User: The target is a BON domain protein from Collimonas fungivorans: MAGNPPSAAVSTAVDDSIITAKVKAGLLHSGDLKNLDLQVQTQNHEVTLSGFADNRAQVDTSIVVAKAVDRVTSVVNHIVIKK
The starting antibody Fv is: VH: QVQLVQSGAEVKKPGSSVKVSCKASGGTFRILVISWVRQAPGQGLEWMGWIDIASGMKNYAQKFQGRVIITADESSNTAYMELNSLKSEDTAVYYCAKEQEDPPGSTTYSIAKAFEIWGQGTMVTVSS VL: DIVLTQTPLSLPVSLGDQASISCRSSQSLLDSNGNNALHWYLQKPGQSPKLLIYKASNRASGVPDRFSGSGSGTDFTLKISRVEAEDLGVYFCSQSLSGFRATFGAGTKLELK

In silico complex, binder last:
């Protein structure tokens, strides 16, 4: 667990906040995904997706939505398929 | 073992459009991520855009936004790149290329992917 | 955009020589997973590029072990331990750090003296 320098921490935190907002917007814009209860967290340009989906196709599309957002370098999938 | 075979060379007039095809074989088309990259004569390589076949999601380089259309047809295992309003500076070889895939069972998906397999290229010449 | 600067632009060699090509990035290519998003391709005359090295140091399938990649962050090197005739052509570095935008170095032409 590293403490960030003030200027670097602010820049990364701003980027991560913008990324989170864009990923959430992308998920809401996708008709297949907009009704899912998905959580989006971003740290150091890495997006973590969690929550629940109905099938694997929804999981795969959610990952691509996150990958498509500018400045994202990695996506971690913790989405659980309900059943 | 995936192979990408592109359509033949084209000669076009300024202001017209070109649509280049990229047919995949030897693998599962649906799981591919296909990029388009061009190379003007004697010049370097320039990325144009990509498509994720399964989801249909696509993005374009800002330079080509509004002029390029990337699509795919799963029934023919073919991706397409259409470039509109052609200019002489669009004279180039156009390549399709597939990204490396994540291992089965991955939970972490890195963006840092190389172009593992390339098509043979399609020369598009734009001249008056 | 991330700029990649290759040196030298032309590298004359004799067969059997060791060759070394540098790629320098305008910003760090190290991602949050510890991967360097830097790749090397060889383009032989009249052919499409062929992947040699991915993520700085990993050889692609079918690439001989005389090719090796090294470096991290902003400075990267491709080495050929003993140049063979089939190795002649133009070598490009490329980055794919994030999103949708790959960029490429200008290329290094490996050619016979």
């Amino acid at each position: 667990m590293a403490g960030n320098p003030p200027s670097a921490a602010v820049s990364t935190a701003v980027d991560d906040s913008i990324i989170t907002a864009k990923v959430k917007a992308g998920l809401l814009h996708s008709g297949d995904l907009k009704n899912l209860d998905l959580q989006v967290q971003t740290q150091n340009h890495e997006v973590t997706l969690s929550g629940f989906a109905d099938n694997r196709a929804q999981v795969d599309t959610s990952i691509v939505v996150a990958k498509a957002v500018d400045r994202v370098t990695s996506v971690v999938n913790h989405i659980v398929i309900k059943k | 073992q995936v192979q990408l075979v592109q359509s033949g060379a084209e000669v076009k007039k300024p202001g017209s459009s070109v649509k280049v095809s990229c047919k995949a074989s030897g693998g599962t088309f649906r799981i591919l991520v296909i990029s388009w990259v061009r190379q003007a004569p004697g010049q370097g390589l320039e990325w144009m855009g990509w498509i994720d076949i399964a989801s249909g999601m696509k993005n374009y380089a800002q330079k080509f936004q509004g002029r390029v259309i990337i699509t795919a047809d799963e029934s023919s295992n073919t991706a397409y790149m259409e470039l509109n309003s052609l200019k002489s500076e669009d004279t180039a070889v156009y390549y399709c290329a597939k990204e490396q895939e994540d291992p089965p069972g991955s939970t972490t998906y890195s963006i840092a992917k190389a172009f593992e397999i390339w098509g043979q290229g399609t020369m598009v010449t734009v001249s008056s | 955009d991330i700029v990649l600067t290759q040196t030298p632009l032309s590298l004359p060699v004799s067969l059997g020589d060791q060759a070394s090509i540098s790629c320098r990035s305008s910003q760090s290519l190290l991602d949050s997973n510890g991967n360097n998003a830097l790749h090397w391709y060889l383009q032989k005359p009249g052919q499409s590029p062929k992947l040699l090295i991915y993520k700085a140091s990993n050889r692609a399938s079918g690439v001989p072990d005389r090719f090796s990649g090294s470096g991290s962050g902003t400075d990267f090197t491709l080495k050929i331990s003993r140049v063979e005739a089939e190795d002649l052509g133009v070598y490009f570095c490329s980055q794919s750090l994030s999103g949708f935008r790959a960029t490429f170095g200008a290329g290094t032409k490996l050619e016979l003296k």
How does it sit?

Model: Every structure and binding effect here is computed, not measured. Numbering is sequential along each chain; H: and L: mark the antibody's heavy and light chains, and unprefixed residues are the target's.

In CDR-H3, H:T107, H:Y109 and H:I111 pair backbone to backbone with N77, V75 and T73, along a target strand and the loop before it. H:W50 and H:M57 cover the helix around V64, while the light chain meets A68, R71, T73 and S74. The best design so far is called the parent.

User: Which way does H:T107Q/L:F100V shift affinity?

Model: Downward, by prediction. H:Q107 keeps the backbone bond to N77, but the smaller L:V100 leaves A68 for D70. Losing aromatic cover on the helix may outweigh new light-chain hydrogen bonds to T73 and D70.

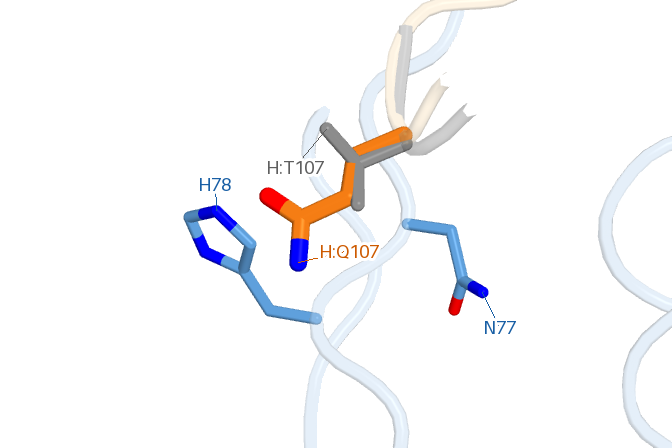
H:T107Q near N77 and H78, with the old side chain gray, the new orange and target residues blue. Each close-up shows one of several predicted models, with close polar atoms joined by dashes; the text counts only contacts that most of the models share.

User: How would H:Y109F/L:S98N/L:F100N compare with the parent?

Model: Predicted affinity is far lower, with no reliable pose. H:Y109 lies against I63 and hydrogen-bonds to R56, which phenylalanine's side chain cannot do. The light-chain replacements also alter residues touching R71 and A68.

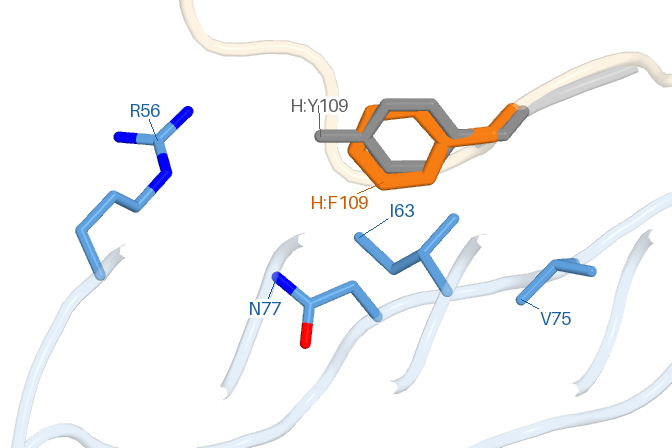
H:Y109F with R56, I63, V75 and N77.

User: Does binding survive H:A112R/L:G99N/L:F100Y intact?

Model: No, it is expected to weaken greatly, and the pose is uncertain. H:A112 grazes T73, L:G99 grazes V72 and L:F100 rests on A68. All three grow, so crowding is plausible.

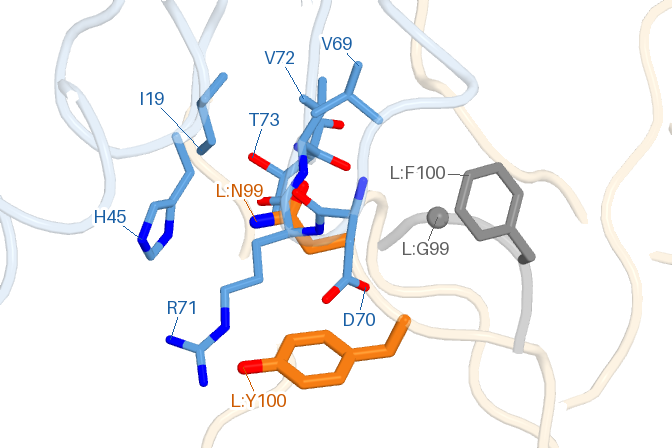
L:G99N/L:F100Y laid onto the parent's pose, with V69 through T73.

User: Predict the direction for H:S55K/H:S110M/L:D31F.

Model: Affinity likely drops sharply; no dependable pose emerges. The original small, polar residues only brush the target, H:S55 at T61 and V64, the others around T73. Larger ones may not fit.

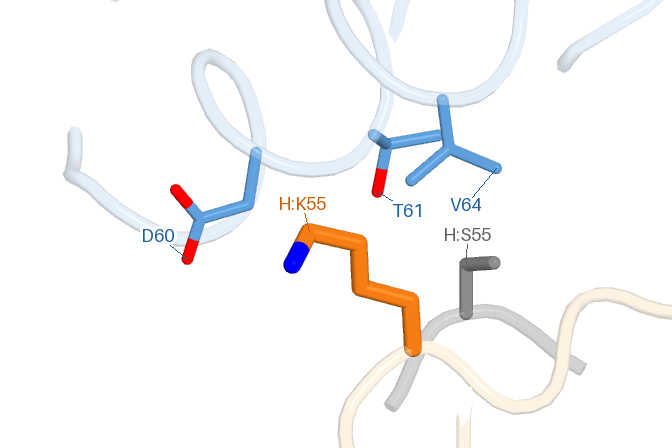
H:S55K with D60, T61 and V64.

User: Imagine the parent with H:M57T/H:Y109K. How does it compare?

Model: Much lower in predicted affinity, without a trustworthy pose. Threonine shortens the side chain covering V64 and V65, and lysine puts positive charge where tyrosine meets the positive R56. Either could hurt.

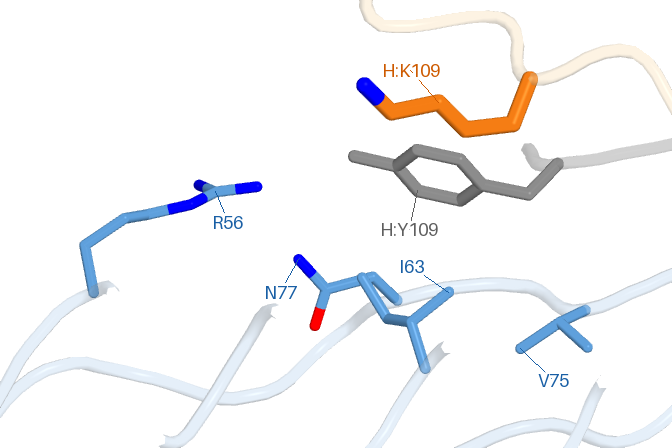
H:Y109K laid onto the parent's pose, with R56, I63, V75 and N77.

User: Does binding withstand H:Y109M/L:N33Y?

Model: No, modelled binding weakens greatly and the placement is unresolved. Methionine lacks the ring and hydroxyl that suit I63 and R56, while a bulky tyrosine replaces the asparagine bonded to S74.

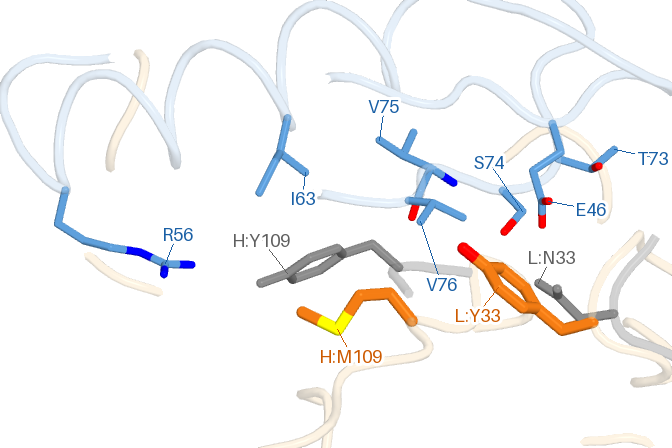
H:Y109M/L:N33Y laid onto the parent's pose, with R56, I63 and S74.

User: Where does H:R30S/H:I111T move affinity?

Model: Likely upward, and this becomes the parent. H:T111 keeps isoleucine's packing on K67 and T73 and adds hydrogen bonds to the V72 and T73 backbone, suggesting this spot suits a polar group. H:S55 now rests on T61. Neither residue at H:30 holds a steady contact, though that replacement may still contribute.

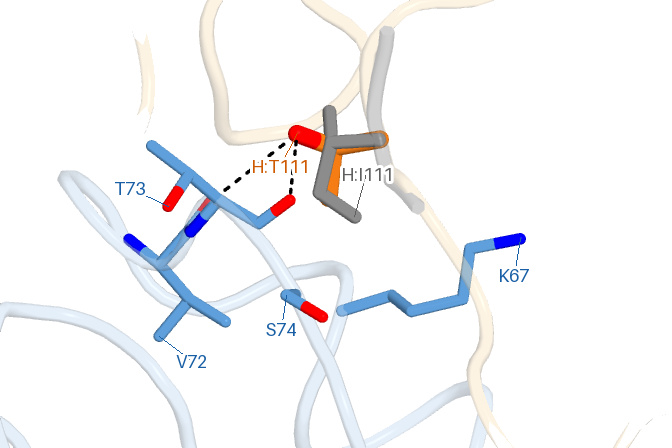
H:I111T with K67, V72, T73 and S74.

User: How would H:T107S/L:N33I/L:S98A compare?

Model: Computed affinity is far lower. H:S107 still pairs with N77, but L:I33 only leans on S74, and L:A98 loses serine's bond to the R71 backbone and its contact with V72. Removing two polar anchors is a plausible cause.

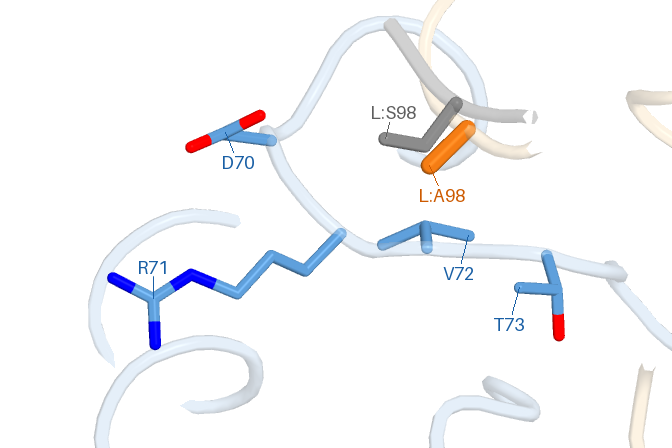
L:S98A with D70, R71, V72 and T73.

User: Does binding survive H:S55V/H:D102W?

Model: No, a large loss is predicted, with no settled pose. Tryptophan cannot keep the salt bridge from H:D102 to K67, and branched valine may crowd T61.

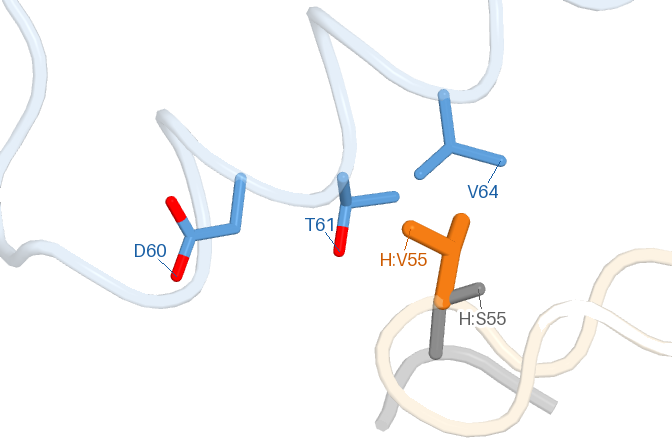
H:S55V laid onto the parent's pose, with D60, T61 and V64.

User: Which direction for H:N59V/H:T108I/L:L97H?

Model: Affinity likely rises, giving a new parent. The replaced positions' contacts hardly change and do not explain it: H:V59 skims A68, H:I108 skims the strand and L:H97 stays on T73. Elsewhere, L:G99 pairs with the V72 backbone and L:R101 bonds to the A68 backbone and touches D70, while L:F100 leaves A68. CDR-L3 may be seated better.

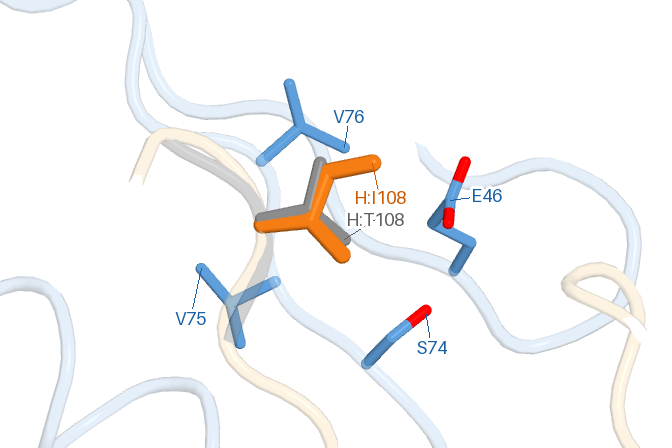
H:T108I with E46, S74, V75 and V76.

User: How would a version with H:S110Q/L:R101Y compare?

Model: Its expected affinity is much lower. H:Q110 adds no firm contact, and L:Y101 loses arginine's hold on A68 and D70. The L:G99 bond to V72 and the L:N33 bond to E46 also go, apparently outweighing new bonds to N44 and V72.

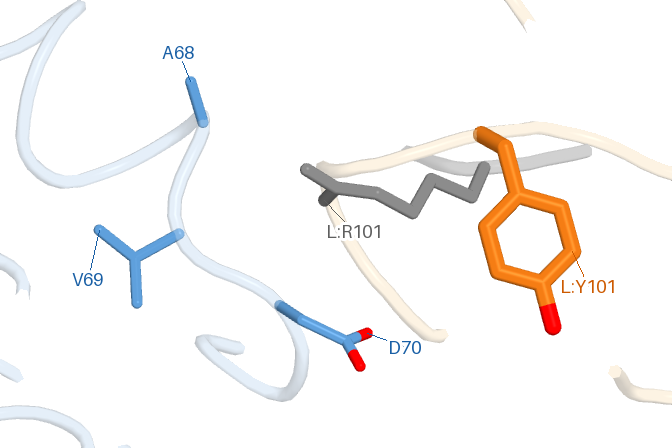
L:R101Y with A68, V69 and D70.

User: Does binding stay intact with L:S32R/L:G99I?

Model: No, it is predicted to weaken severely, and the pose is unclear. L:S32 only grazes N44 and E46, whereas L:G99 pairs directly with V72, where a branched side chain may obstruct the backbone's approach.

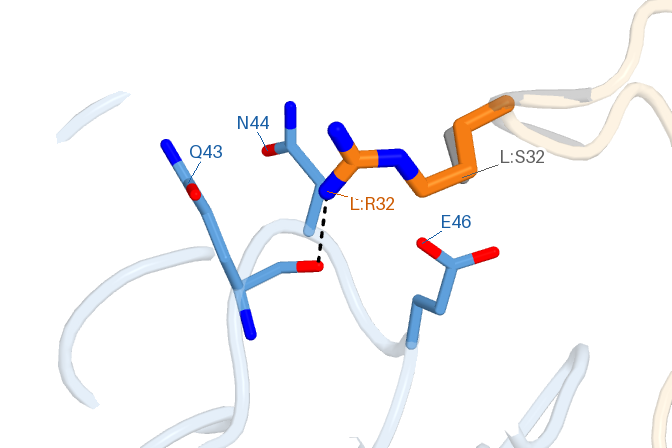
L:S32R with Q43, N44 and E46.

User: Predict the shift for H:S110Y/L:S32R/L:R101V.

Model: Steeply downward, in the model. L:R32 gains a salt bridge to E46 and a bond to the Q43 backbone, and H:Y110 settles against S74. But L:V101 loses A68 and D70, perhaps costing more than those contacts return.

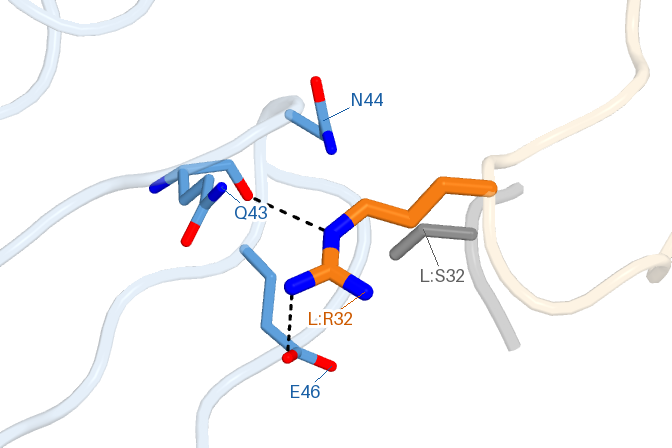
L:S32R with Q43, N44 and E46.

User: How does H:D52I/H:V59L/L:R101Y compare with the parent?

Model: Predicted affinity is far lower, and no credible pose appears. The heavy-chain replacements face V64 and A68. Removing L:R101 is again a suspect, since arginine suits the backbone oxygen of A68 and the acidic D70.

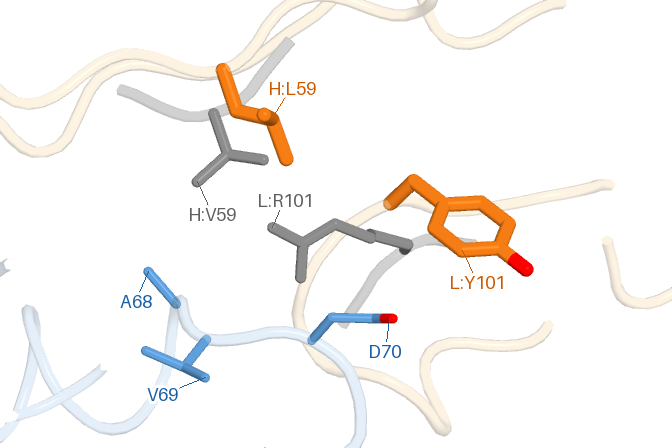
L:R101Y/H:V59L with A68, V69 and D70.

User: Does binding survive H:D52Y/H:T111N?

Model: Yes, and it is predicted to improve, making this the parent. H:Y52 extends aspartate's V64 contact to T61. H:N111 trades threonine's side-chain bond to T73 for bonds to the K67 and V72 backbone, and H:S110 gains a backbone bond to K67. Wider helix cover and the amide's bonding may both help, although H:S55, H:M57 and L:R101 each lose a packing contact.

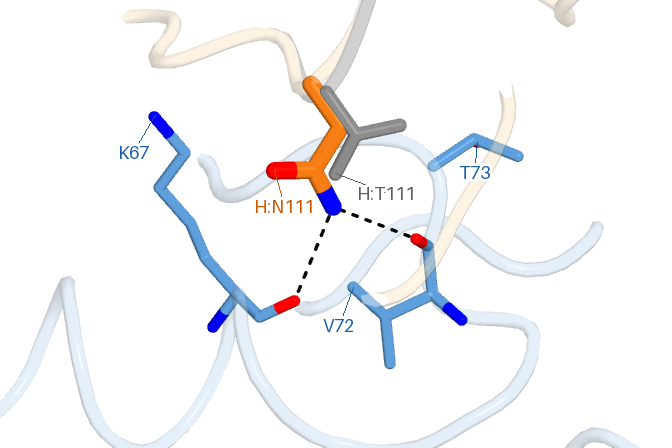
H:T111N with K67, V72 and T73.

User: Which way does H:Y52P/H:T107L shift affinity?

Model: It likely falls a long way. H:L107 keeps the N77 pairing and adds V76, but H:P52 no longer reaches T61, and H:S110 loses its K67 bond. Proline may also distort CDR-H2.

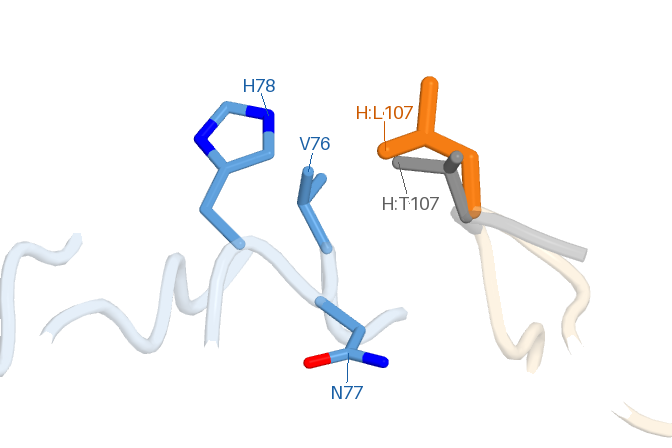
H:T107L with V76, N77 and H78.

User: Imagine changing only H:S55G/L:D31S. How does affinity compare?

Model: It is predicted to be roughly unchanged, so the parent stays. Glycine gives up just a faint touch on T61, and L:S31 rests on T73 as aspartate does. H:I31 picks up D60 and V64, and L:S98 picks up V72, without evident net benefit.

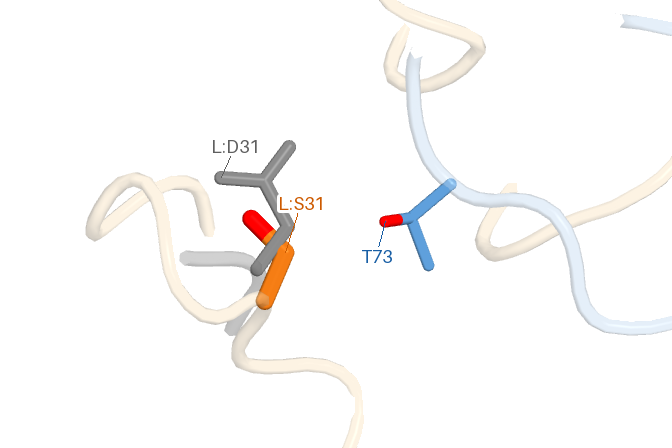
L:D31S with T73.

User: Does binding survive H:T107S/H:S110P intact?

Model: No, computed binding weakens greatly. The backbone bonds to N77 and K67 both persist, so contacts do not explain it. Proline might strain CDR-H3, or threonine's branching might favor its extended shape.

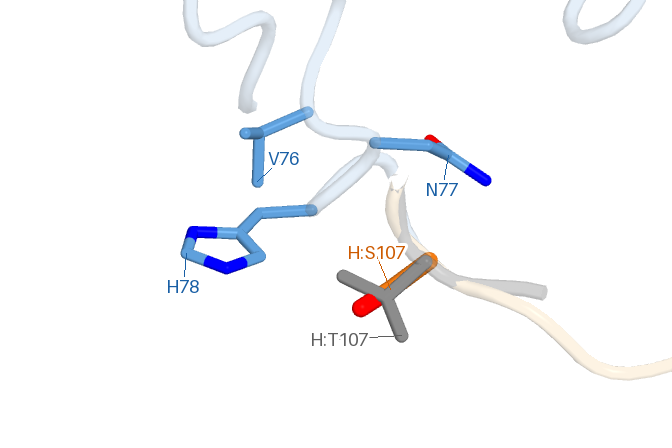
H:T107S with V76, N77 and H78.

User: Which design is best overall?

Model: The one carrying H:R30S/H:D52Y/H:N59V/H:T108I/H:I111N/L:L97H, with a confidently modelled interface and far better predicted binding than the start: VH: QVQLVQSGAEVKKPGSSVKVSCKASGGTFSILVISWVRQAPGQGLEWMGWIYIASGMKVYAQKFQGRVIITADESSNTAYMELNSLKSEDTAVYYCAKEQEDPPGSTIYSNAKAFEIWGQGTMVTVSS VL: DIVLTQTPLSLPVSLGDQASISCRSSQSLLDSNGNNALHWYLQKPGQSPKLLIYKASNRASGVPDRFSGSGSGTDFTLKISRVEAEDLGVYFCSQSHSGFRATFGAGTKLELK

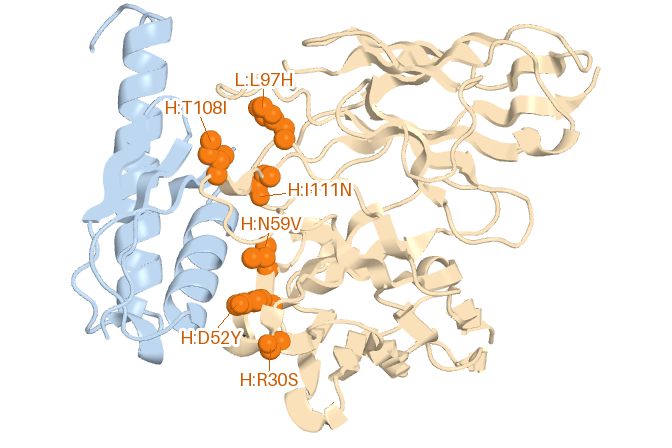
The final complex, with the target pale blue, the binder pale orange and side chains that differ from the start as orange spheres.

User: What does this target want from a binder?

Model: The predictions favor backbone pairing with V72, T73, V75 and N77, supplied by L:G99, H:N111, H:Y109 and H:T107. They favor a compact polar side chain at H:111 for exposed target backbone, tyrosine at H:109 for R56 and I63, and aromatic or hydrophobic cover from H:W50, H:Y52, H:M57 and L:F100 along the helix from T61 to A68. Around that core, L:N33 bonds to E46 and S74, L:S98 meets R71, and L:R101 bonds to the A68 backbone.

They disfavor removing those polar anchors, enlarging H:S55, H:S110 or L:G99, replacing H:T107, and putting proline at H:52 or H:110. Because every design combines replacements, each preference is an inference rather than an isolated effect.